# Swaps in an antibody Fv against acylphosphatase

The target is acylphosphatase from Gammaproteobacteria: MAKICISAFVAGKVQGVWFRKSTMDEALSYGLTGWVRNLSDGRVQVMLCGESNAVRQVEAWLQIGPALANVAQVISESLPYDESFNGFVMRGDEREC

The starting Fv, numbered sequentially along each chain: VH: QVQLVQSGAEVKKPGSSVKVSCKASGYTFTDYFISWVRQAPGQGLEYLGIILPLYVLANYNEKFKGRVTITADKSTSTAYMELSSLRSEDTAVYYCARSSLFPRDEENFMDVWGQGTMVTVSS VL: DVVMTQSPLSLPVTLGQPASISCRSSQSVQYNPDNIYLYWFQQRPGQSPRRLIYEASKRASGVPDRFSGSGSGTDFTLKISRVEAEDVGVYYCMQSFGFPYTFGQGTKLEIK

This is the structural model for those sequences.
Amino acid sequence: MAKICISAFVAGKVQGVWFRKSTMDEALSYGLTGWVRNLSDGRVQVMLCGESNAVRQVEAWLQIGPALANVAQVISESLPYDESFNGFVMRGDEREC
Amino acid sequence: QVQLVQSGAEVKKPGSSVKVSCKASGYTFTDYFISWVRQAPGQGLEYLGIILPLYVLANYNEKFKGRVTITADKSTSTAYMELSSLRSEDTAVYYCARSSLFPRDEENFMDVWGQGTMVTVSS
Amino acid sequence: DVVMTQSPLSLPVTLGQPASISCRSSQSVQYNPDNIYLYWFQQRPGQSPRRLIYEASKRASGVPDRFSGSGSGTDFTLKISRVEAEDVGVYYCMQSFGFPYTFGQGTKLEIK
């Protein structure tokens, strides 16, 4: 029942296909905190925090994504739990720099 | 005793469809991905697609241009792969395999395979 | 797609001698030193594939210690320290770094 965070980068046809909204819906259904955003290089970045089994379930979902998406790659890294996040939010587009 | 048991061999005519089943036992079906891979006679392995059974959501190799459909029935712990518009080059052994949902650095990716299903497409 | 290229494609080996199989990817299949998306599978005659190695170098449960994997980035090697009769079959590398996941062509190991 350990709590963890993961940081994930999702590549493929993943912007303009409801990826951020669908990720938020999945994360909230598992009681996770964190955020999701589009990156300028076409990827989606996700921070998922919460109970380790719940985090891993949403991480697995990222491998597939919503129906309109076409996920080519998910790269993730486990991080120590960060309790600073409030709920789960969609962030606006951000530059990688 | 974790096990994936596939349906029996099929002989099909060009232009028809085939649906191969993969029944899982000995583990929690919705805790693992199911992958589908094929092997033409004397050839190597080719990846078709992957399904997350909990959501019945699949990702497909674009090479098959929408001819492949992968589904799952959670109530019977069974995954299915359907290949349509069959051609002679689709003659192959079709395998299912499971992969753990845990992080990749602890991953049991494709650790258990089904026995394979021979599909022969002949005119 | 990431192309996986194996060498050699046919590998006759004397019983008890070492064997070495190379796998090269068309792009890196490694995120960092600890995240390597490279697997080795063994397919004995008439059988389904069996996973031998994950994360380039880690042996799957029940795999004899004469099998070892190494490599990084784009260049990987499977070694068998002393080939036994039961090792006859075809060996495949596979990457899961990018979808679709792809296999090498296979290396057929035979006892000469």
């Amino acid at each position: 029942m350990a709590k963890i965070c993961i940081s994930a980068f999702v590549a493929g046809k993943v912007q303009g296909v409801w990826f951020r909204k669908s990720t938020m819906d999945e994360a909230l259904s598992y009681g996770l905190t964190g955020w999701v955003r589009n990156l300028s290089d076409g990827r989606v970045q996700v921070m998922l925090c919460g109970e380790s089994n719940a985090v891993r379930q949403v991480e697995a979902w990222l491998q597939i994504g919503p129906a309109l998406a076409n996920v080519a790659q998910v790269i993730s890294e486990s991080l120590p739990y960060d309790e600073s996040f409030n709920g789960f939010v969609m962030r606006g587009d951000e530059r990688e720099c | 005793q974790v096990q994936l048991v596939q349906s029996g061999a099929e002989v099909k005519k060009p232009g028809s469809s085939v649906k191969v089943s993969c029944k899982a036992s000995g583990y929690t079906f919705t805790d693992y991905f199911i992958s589908w891979v094929r092997q033409a006679p004397g050839q190597g392995l080719e990846y078709l697609g992957i399904i997350l059974p909990l959501y019945v959501l699949a990702n497909y190799n674009e090479k098959f241009k929408g001819r492949v459909t992968i589904t799952a029935d959670k109530s019977t712990s069974t995954a299915y792969m359907e290949l349509s518009s069959l051609r002679s080059e689709d003659t192959a052994v079709y395998y299912c395999a499971r992969s753990s949902l845990f992080p990749r650095d602890e991953e049991n990716f494709m650790d258990v395979w089904g026995q394979g299903t021979m599909v022969t497409v002949s005119s | 797609d990431v192309v996986m290229t194996q060498s050699p494609l046919s590998l006759p080996v004397t019983l008890g001698q070492p064997a070495s199989i190379s796998c090269r990817s068309s792009q890196s299949v490694q995120y960092n030193p600890d995240n390597i998306y490279l697997y080795w599978f063994q397919q004995r005659p008439g059988q389904s594939p069996r996973r031998l190695i994950y994360e380039a170098s880690k042996r799957a449960s029940g795999v004899p210690d004469r099998f070892s994997g190494s490599g990084s980035g784009t260049d990987f090697t499977l070694k068998i320290s002393r080939v036994e009769a039961e090792d006859v079959g075809v060996y495949y590398c596979m990457q899961s770094f990018g979808f679709p996941y792809t296999f090498g062509q296979g290396t057929k190991l035979e006892i000469k």

However plausible they seem, all structures and binding effects here are predictions, not measurements.

## Step 1: Heavy-chain Tyr55 to Lys

Q: Would heavy-chain Tyr55 to Lys disrupt binding to the target?

A: No, it greatly enhances predicted binding. This CDR-H2 tyrosine hydrogen-bonds to target Glu26 and Tyr30 and rests against Glu26 and Trp61. Lysine instead forms a salt bridge with Glu26, suggesting that a complementary charge is worth more here than a ring. This variant becomes the parent sequence, the base for each swap until something beats it.

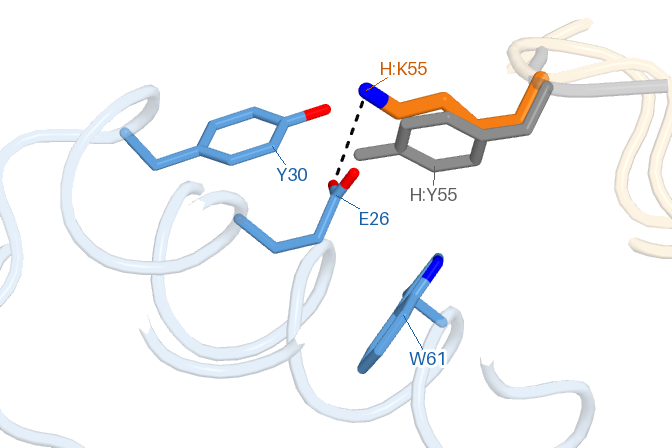
Heavy-chain Tyr55 (gray) to Lys (orange), with target Glu26, Tyr30 and Trp61 in blue. Only one of the repeated predictions is pictured each time, with dashes for its possible hydrogen bonds; the discussion ignores those that don't recur across predictions.

## Step 2: Heavy-chain Ala58 to Glu

Q: If we swap heavy-chain Ala58 to Glu, does the binder hold on any differently?

A: Yes, its predicted hold is far weaker. The CDR-H2 alanine only grazes target Ile64, and the variant cannot be placed reliably. A larger, charged side chain may fit poorly beside that hydrophobic residue.

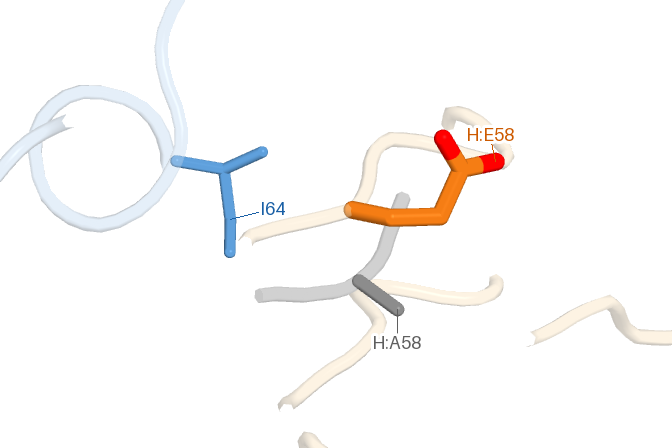
Heavy-chain Ala58 to Glu, with target Ile64.

## Step 3: Heavy-chain Asn59 to Ile

Q: True or false: heavy-chain Asn59 to Ile would outperform the parent sequence.

A: False, it is predicted to underperform badly. This CDR-H2 asparagine hydrogen-bonds to the backbone of target Val71. Isoleucine's side chain cannot, which may explain the loss, though the variant has no trustworthy bound structure.

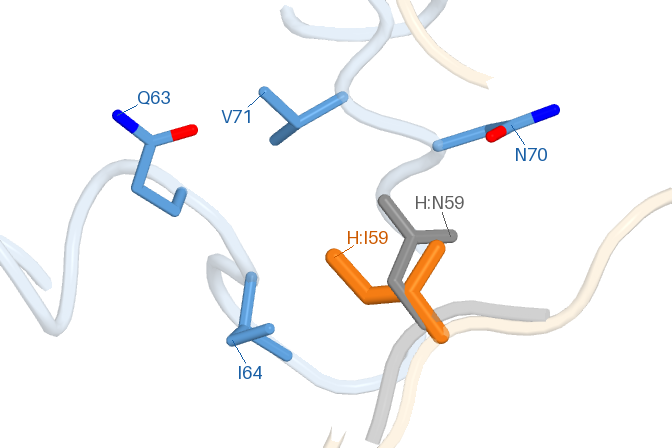
Heavy-chain Asn59 to Ile, overlaid on the parent's pose, with target Gln63, Ile64, Asn70 and Val71.

## Step 4: Heavy-chain Arg104 to Gly

Q: Would heavy-chain Arg104 to Gly disrupt binding?

A: Yes, predicted binding weakens. From CDR-H3, arginine forms a salt bridge with target Glu59 and hydrogen-bonds to Ser76. Glycine keeps no stable contact. The cost could come from having no side chain at all, or from a floppier loop.

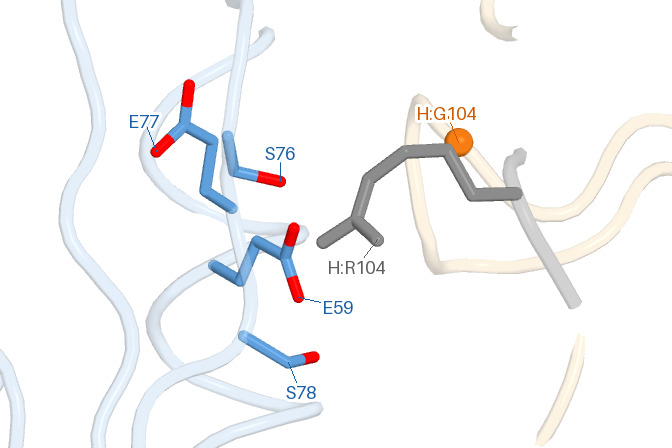
Heavy-chain Arg104 to Gly, with target Glu59 and Ser76.

## Step 5: Heavy-chain Phe102 to Tyr, light-chain Phe99 to Tyr

Q: If we swap both heavy-chain Phe102 and light-chain Phe99 to Tyr, does the hold change?

A: Not really; it is predicted to be much as before. In CDR-H3, Tyr102 still lies against target Arg56 and Glu59 and adds a hydrogen bond to Ser78. In CDR-L3, Tyr99 preserves the packing and backbone pairing with target Ala72. Neither swap is kept.

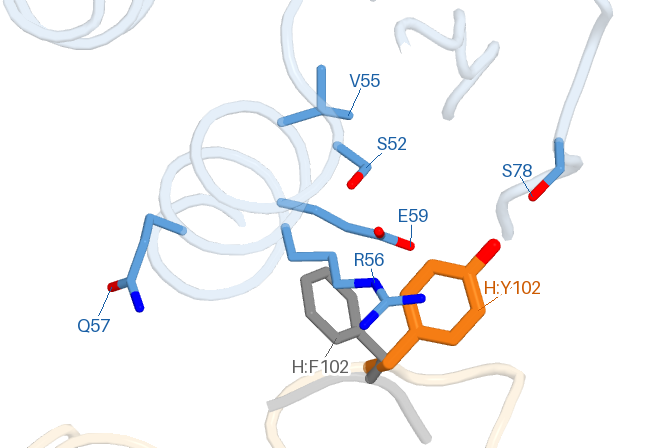
Heavy-chain Phe102 to Tyr, with target Arg56, Glu59 and Ser78.

## Step 6: Heavy-chain Phe102 to Gln

Q: True or false: heavy-chain Phe102 to Gln would beat the parent sequence.

A: False, the two roughly tie in predicted binding. Glutamine keeps the contact with target Arg56 but loses Glu59, while the heavy-chain Leu101 backbone gains a hydrogen bond to target Gln63. The ring seems dispensable, but the parent sequence stands.

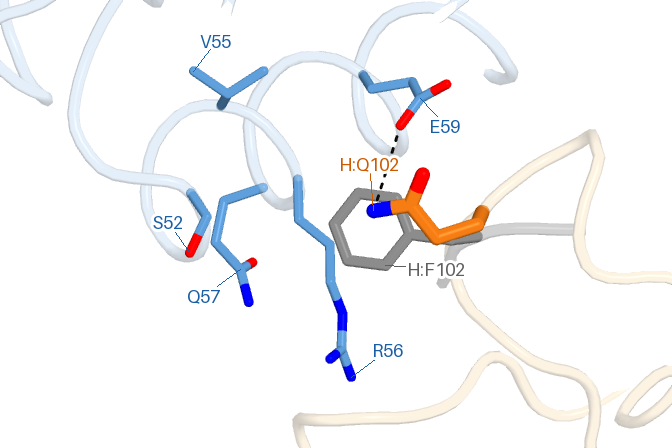
Heavy-chain Phe102 to Gln, with target Arg56 and Glu59.

## Step 7: Heavy-chain Leu57 to Trp

Q: Would heavy-chain Leu57 to Trp disrupt binding?

A: Yes, the predicted disruption is severe. This CDR-H2 leucine nestles against target Ile64, and with tryptophan no dependable binding arrangement emerges. The double ring is perhaps too bulky.

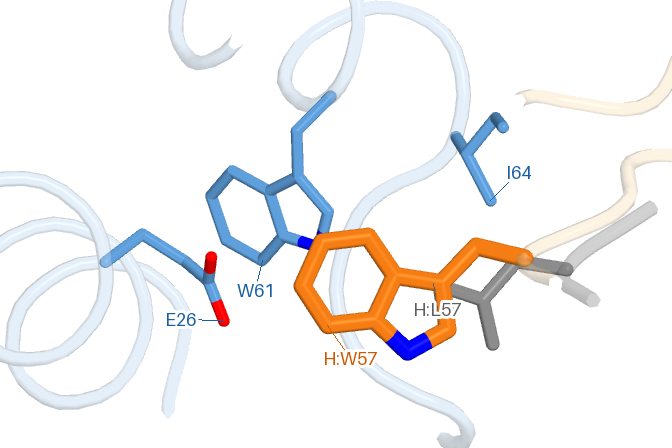
Heavy-chain Leu57 to Trp, with target Glu26, Trp61 and Ile64.

## Step 8: Light-chain Phe99 to Arg

Q: If we swap light-chain Phe99 to Arg, does the binder hold on any differently?

A: Yes, it is predicted to hold on far better. Arginine retains phenylalanine's contacts with target Ala72 and also hydrogen-bonds to the Gln63 backbone. Heavy-chain Asn59 and Leu101 gain hydrogen bonds to target Asn70 and Gln63, respectively. A long side chain tipped with donors apparently suits this spot, and the swap joins the parent sequence.

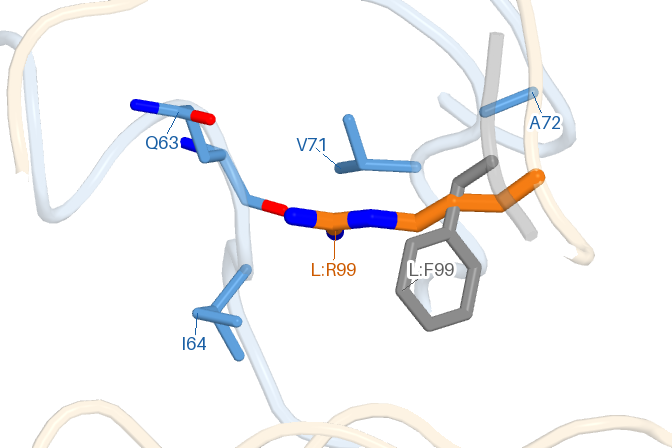
Light-chain Phe99 to Arg, with target Gln63 and Ala72.

## Step 9: Heavy-chain Arg104 to Thr

Q: True or false: heavy-chain Arg104 to Thr would outperform the parent sequence.

A: False, the prediction is about a tie, so arginine stays. Threonine gives up the salt bridge to target Glu59 and the hydrogen bond to Ser76, which it merely brushes. Those bonds look optional, making flexibility the likelier problem with glycine.

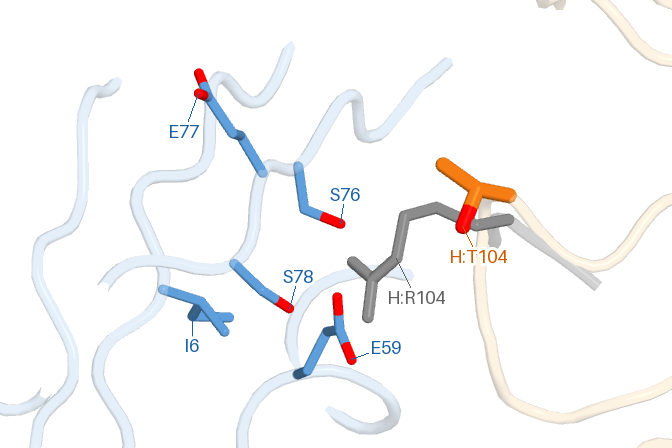
Heavy-chain Arg104 to Thr, with target Glu59 and Ser76.

## Step 10: Heavy-chain Leu54 to Met, light-chain Arg99 to Val

Q: Would heavy-chain Leu54 to Met with light-chain Arg99 to Val disrupt binding?

A: Yes, predicted binding falls sharply. In CDR-H2, methionine skims target Tyr30 and Gln57, as leucine does. Valine keeps the target Ala72 contacts but loses the bond to Gln63, and several heavy-chain contacts rearrange. Losing arginine is the likelier cause, though the swaps are not tested separately.

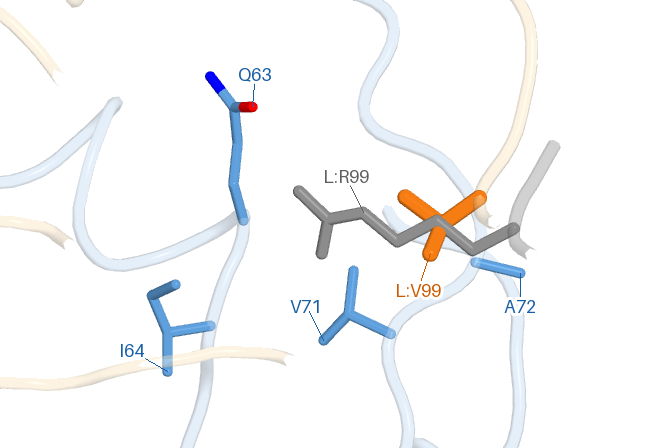
Light-chain Arg99 to Val, with target Gln63 and Ala72.

## Step 11: Light-chain Phe97 to Gly

Q: If we swap light-chain Phe97 to Gly, does the hold change?

A: Yes, the modelled hold loosens. This CDR-L3 position hydrogen-bonds to target Gln73 through its backbone either way, so the contacts do not explain the loss. Glycine may make the loop too mobile.

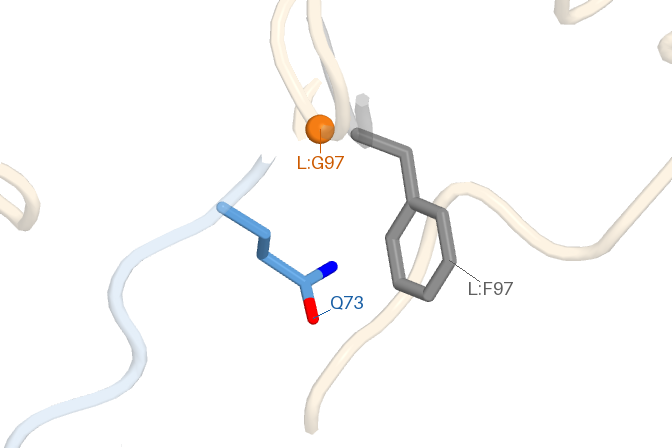
Light-chain Phe97 to Gly, with target Gln73.

## Step 12: Light-chain Arg99 to Lys

Q: True or false: light-chain Arg99 to Lys would beat the parent sequence.

A: False, it is expected to underperform. Lysine keeps arginine's contacts with target Gln63 and Ala72, even adding a bond to Gln63. However, heavy-chain Phe33 leaves target Ile64, and heavy-chain Leu101 loses its bond to Gln63. Arginine's shape may matter beyond its charge.

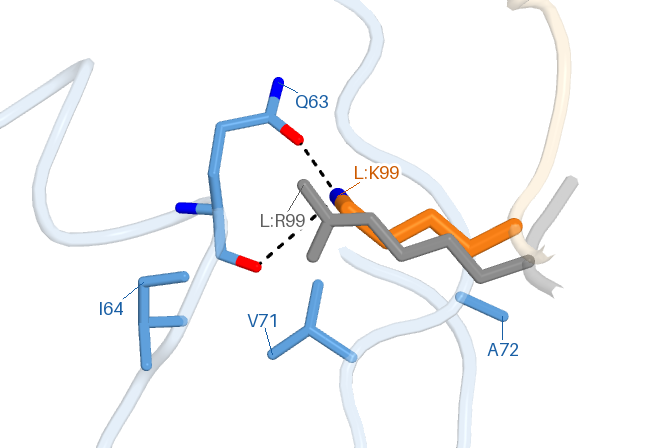
Light-chain Arg99 to Lys, with target Gln63, Ile64 and Ala72.

## Step 13: Heavy-chain Leu57 to Lys

Q: Would heavy-chain Leu57 to Lys disrupt binding?

A: Yes, computed binding is weaker. Lysine still leans on target Ile64, but a side chain ending in a charge is probably a poorer partner than leucine for that hydrophobic surface.

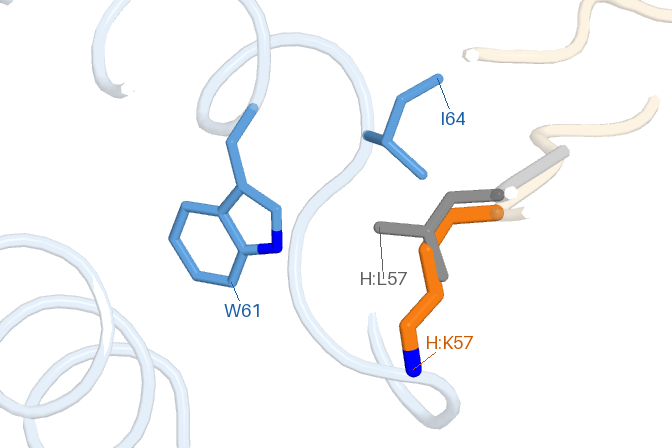
Heavy-chain Leu57 to Lys, with target Trp61 and Ile64.

## Step 14: Heavy-chain Asn59 to Tyr

Q: If we swap heavy-chain Asn59 to Tyr, does the binder hold on any differently?

A: Yes, its predicted grip weakens. Asparagine hydrogen-bonds to target Asn70 and the Val71 backbone, whereas tyrosine makes only glancing contact with them and Ile64. Its hydroxyl presumably sits too far out to replace the short amide.

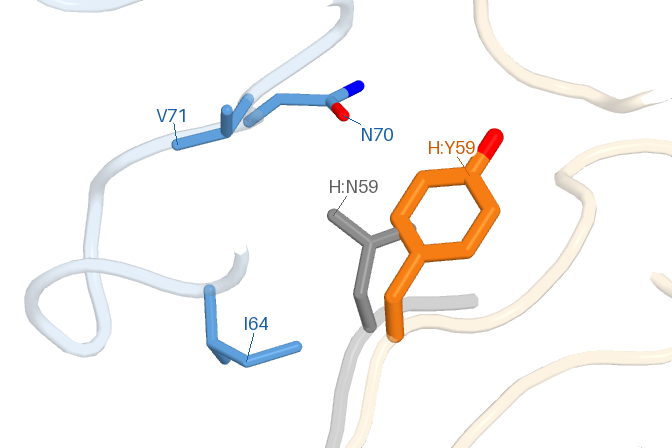
Heavy-chain Asn59 to Tyr, with target Ile64, Asn70 and Val71.

## Step 15: Heavy-chain Leu101 to Met, light-chain Arg99 to Phe

Q: True or false: heavy-chain Leu101 to Met with light-chain Arg99 to Phe would outperform the parent sequence.

A: False, it is predicted to fall far behind. In CDR-H3, methionine keeps contact with target Ala60 and adds Gln57, while phenylalanine still pairs with Ala72. Both positions lose their hydrogen bonds to target Gln63. Undoing step 8 could account for the drop; methionine's share is unknown.

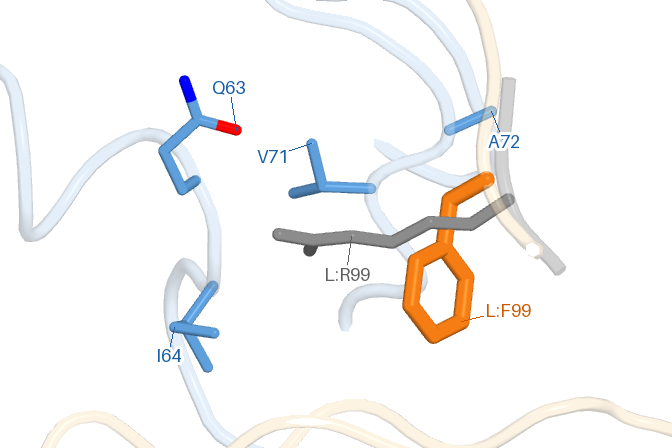
Light-chain Arg99 to Phe, with target Gln63 and Ala72.

## Step 16: Heavy-chain Ala58 to Trp

Q: Would heavy-chain Ala58 to Trp disrupt binding?

A: Yes, predicted binding drops steeply. Like alanine, tryptophan hardly meets target Ile64, and target Gln63 trades a bond with heavy-chain Leu101 for another with light-chain Arg99. These contacts explain little, but given the glutamate result, the position seems to need a small residue.

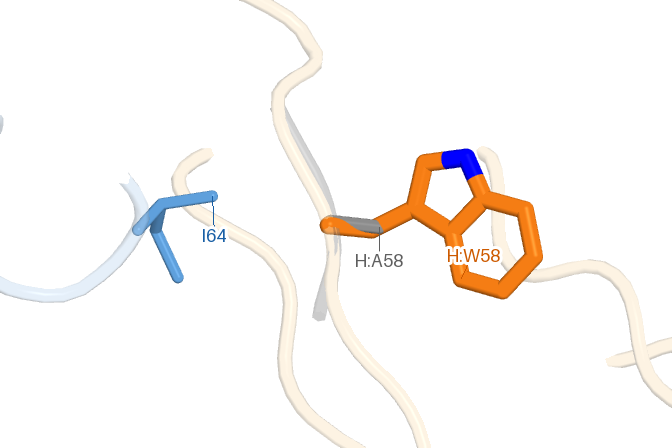
Heavy-chain Ala58 to Trp, with target Ile64.

## Step 17: Heavy-chain Phe102 to Gln and Glu106 to Leu

Q: If we swap heavy-chain Phe102 to Gln and Glu106 to Leu, does the hold change?

A: Yes, the predicted hold improves, and both swaps enter the parent sequence. Position 102 still meets target Arg56, while 106, also in CDR-H3, has no lasting target contact before or after. Heavy-chain Arg104 and light-chain Arg99 gain hydrogen bonds to the backbones of target Ser76 and Val71, respectively. Since Gln102 alone ties in an earlier parent, the benefit may come indirectly from Leu106 or from the pair.

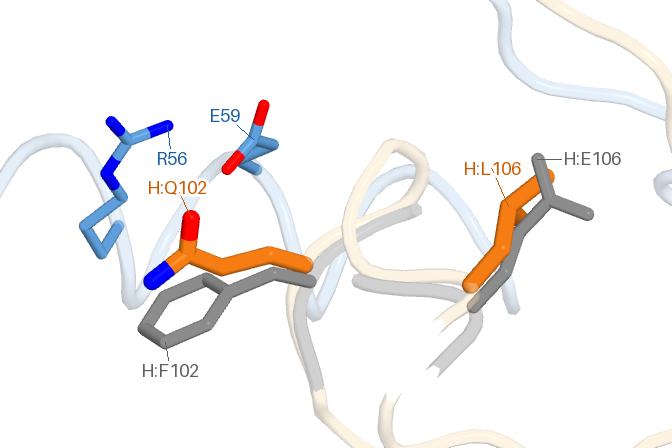
Heavy-chain Phe102 to Gln and Glu106 to Leu, with target Arg56 and Glu59.

## Step 18: Heavy-chain Asn59 to Asp, light-chain Tyr37 to Glu

Q: True or false: heavy-chain Asn59 to Asp with light-chain Tyr37 to Glu would beat the parent sequence.

A: False, it is predicted to do far worse. Aspartate, lacking the amide donor, loses the bonds to target Asn70 and Val71. In CDR-L1, glutamate loses tyrosine's packing against target Ile75. The binder shifts, and its CDR-L3 hydrogen bonds to target Val71, Ala72 and Gln73 break. Either swap, or both, could be responsible.

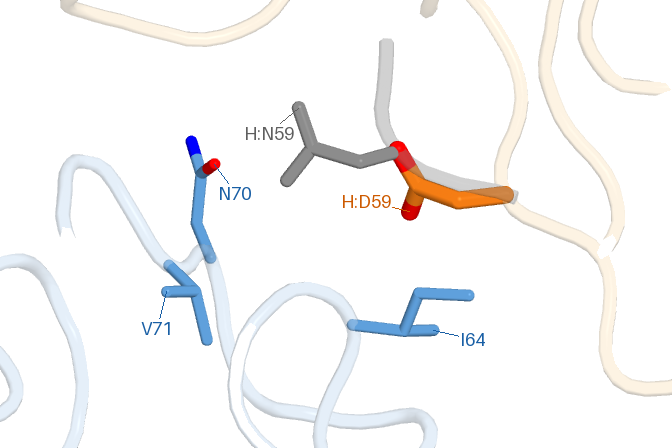
Heavy-chain Asn59 to Asp, with target Ile64, Asn70 and Val71.

## What this target wants from a binder

The best design carries heavy-chain Tyr55 to Lys, Phe102 to Gln and Glu106 to Leu, plus light-chain Phe99 to Arg. It is predicted to bind far better than the start, through a confidently modelled interface.

Its sequence is: VH: QVQLVQSGAEVKKPGSSVKVSCKASGYTFTDYFISWVRQAPGQGLEYLGIILPLKVLANYNEKFKGRVTITADKSTSTAYMELSSLRSEDTAVYYCARSSLQPRDLENFMDVWGQGTMVTVSS VL: DVVMTQSPLSLPVTLGQPASISCRSSQSVQYNPDNIYLYWFQQRPGQSPRRLIYEASKRASGVPDRFSGSGSGTDFTLKISRVEAEDVGVYYCMQSFGRPYTFGQGTKLEIK

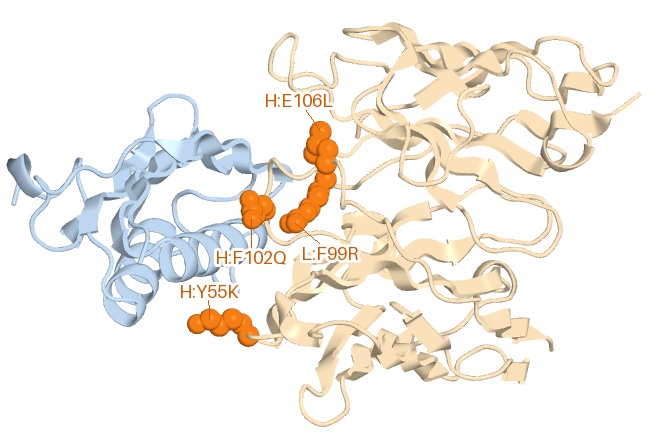
The final complex, with the target pale blue, the binder pale orange and side chains that differ from the start as orange spheres.

Above all, the predictions favor two basic residues: heavy-chain Lys55, paired with target Glu26, and light-chain Arg99, which reaches the target backbone at Gln63 and Val71 while its own backbone pairs with Ala72. Lysine does not fully replace that arginine.

In CDR-H2, they favor a medium-sized hydrophobic Leu57 against target Ile64, a small Ala58, and the short amide of Asn59 bonded to target Asn70 and Val71. Light-chain Tyr31 and Tyr37 cover target Ile75, and heavy-chain Phe33 and Leu101 lie along the target helix bearing Ala60, Gln63 and Ile64, though none of these four is tested alone. Heavy-chain 102 tolerates glutamine in place of a ring, and does better when Leu106 accompanies it; heavy-chain 104 tolerates threonine.

The predictions argue against bulky or charged replacements at heavy-chain 57 and 58, losing the amide at heavy-chain 59, and glycine at heavy-chain 104 or light-chain 97.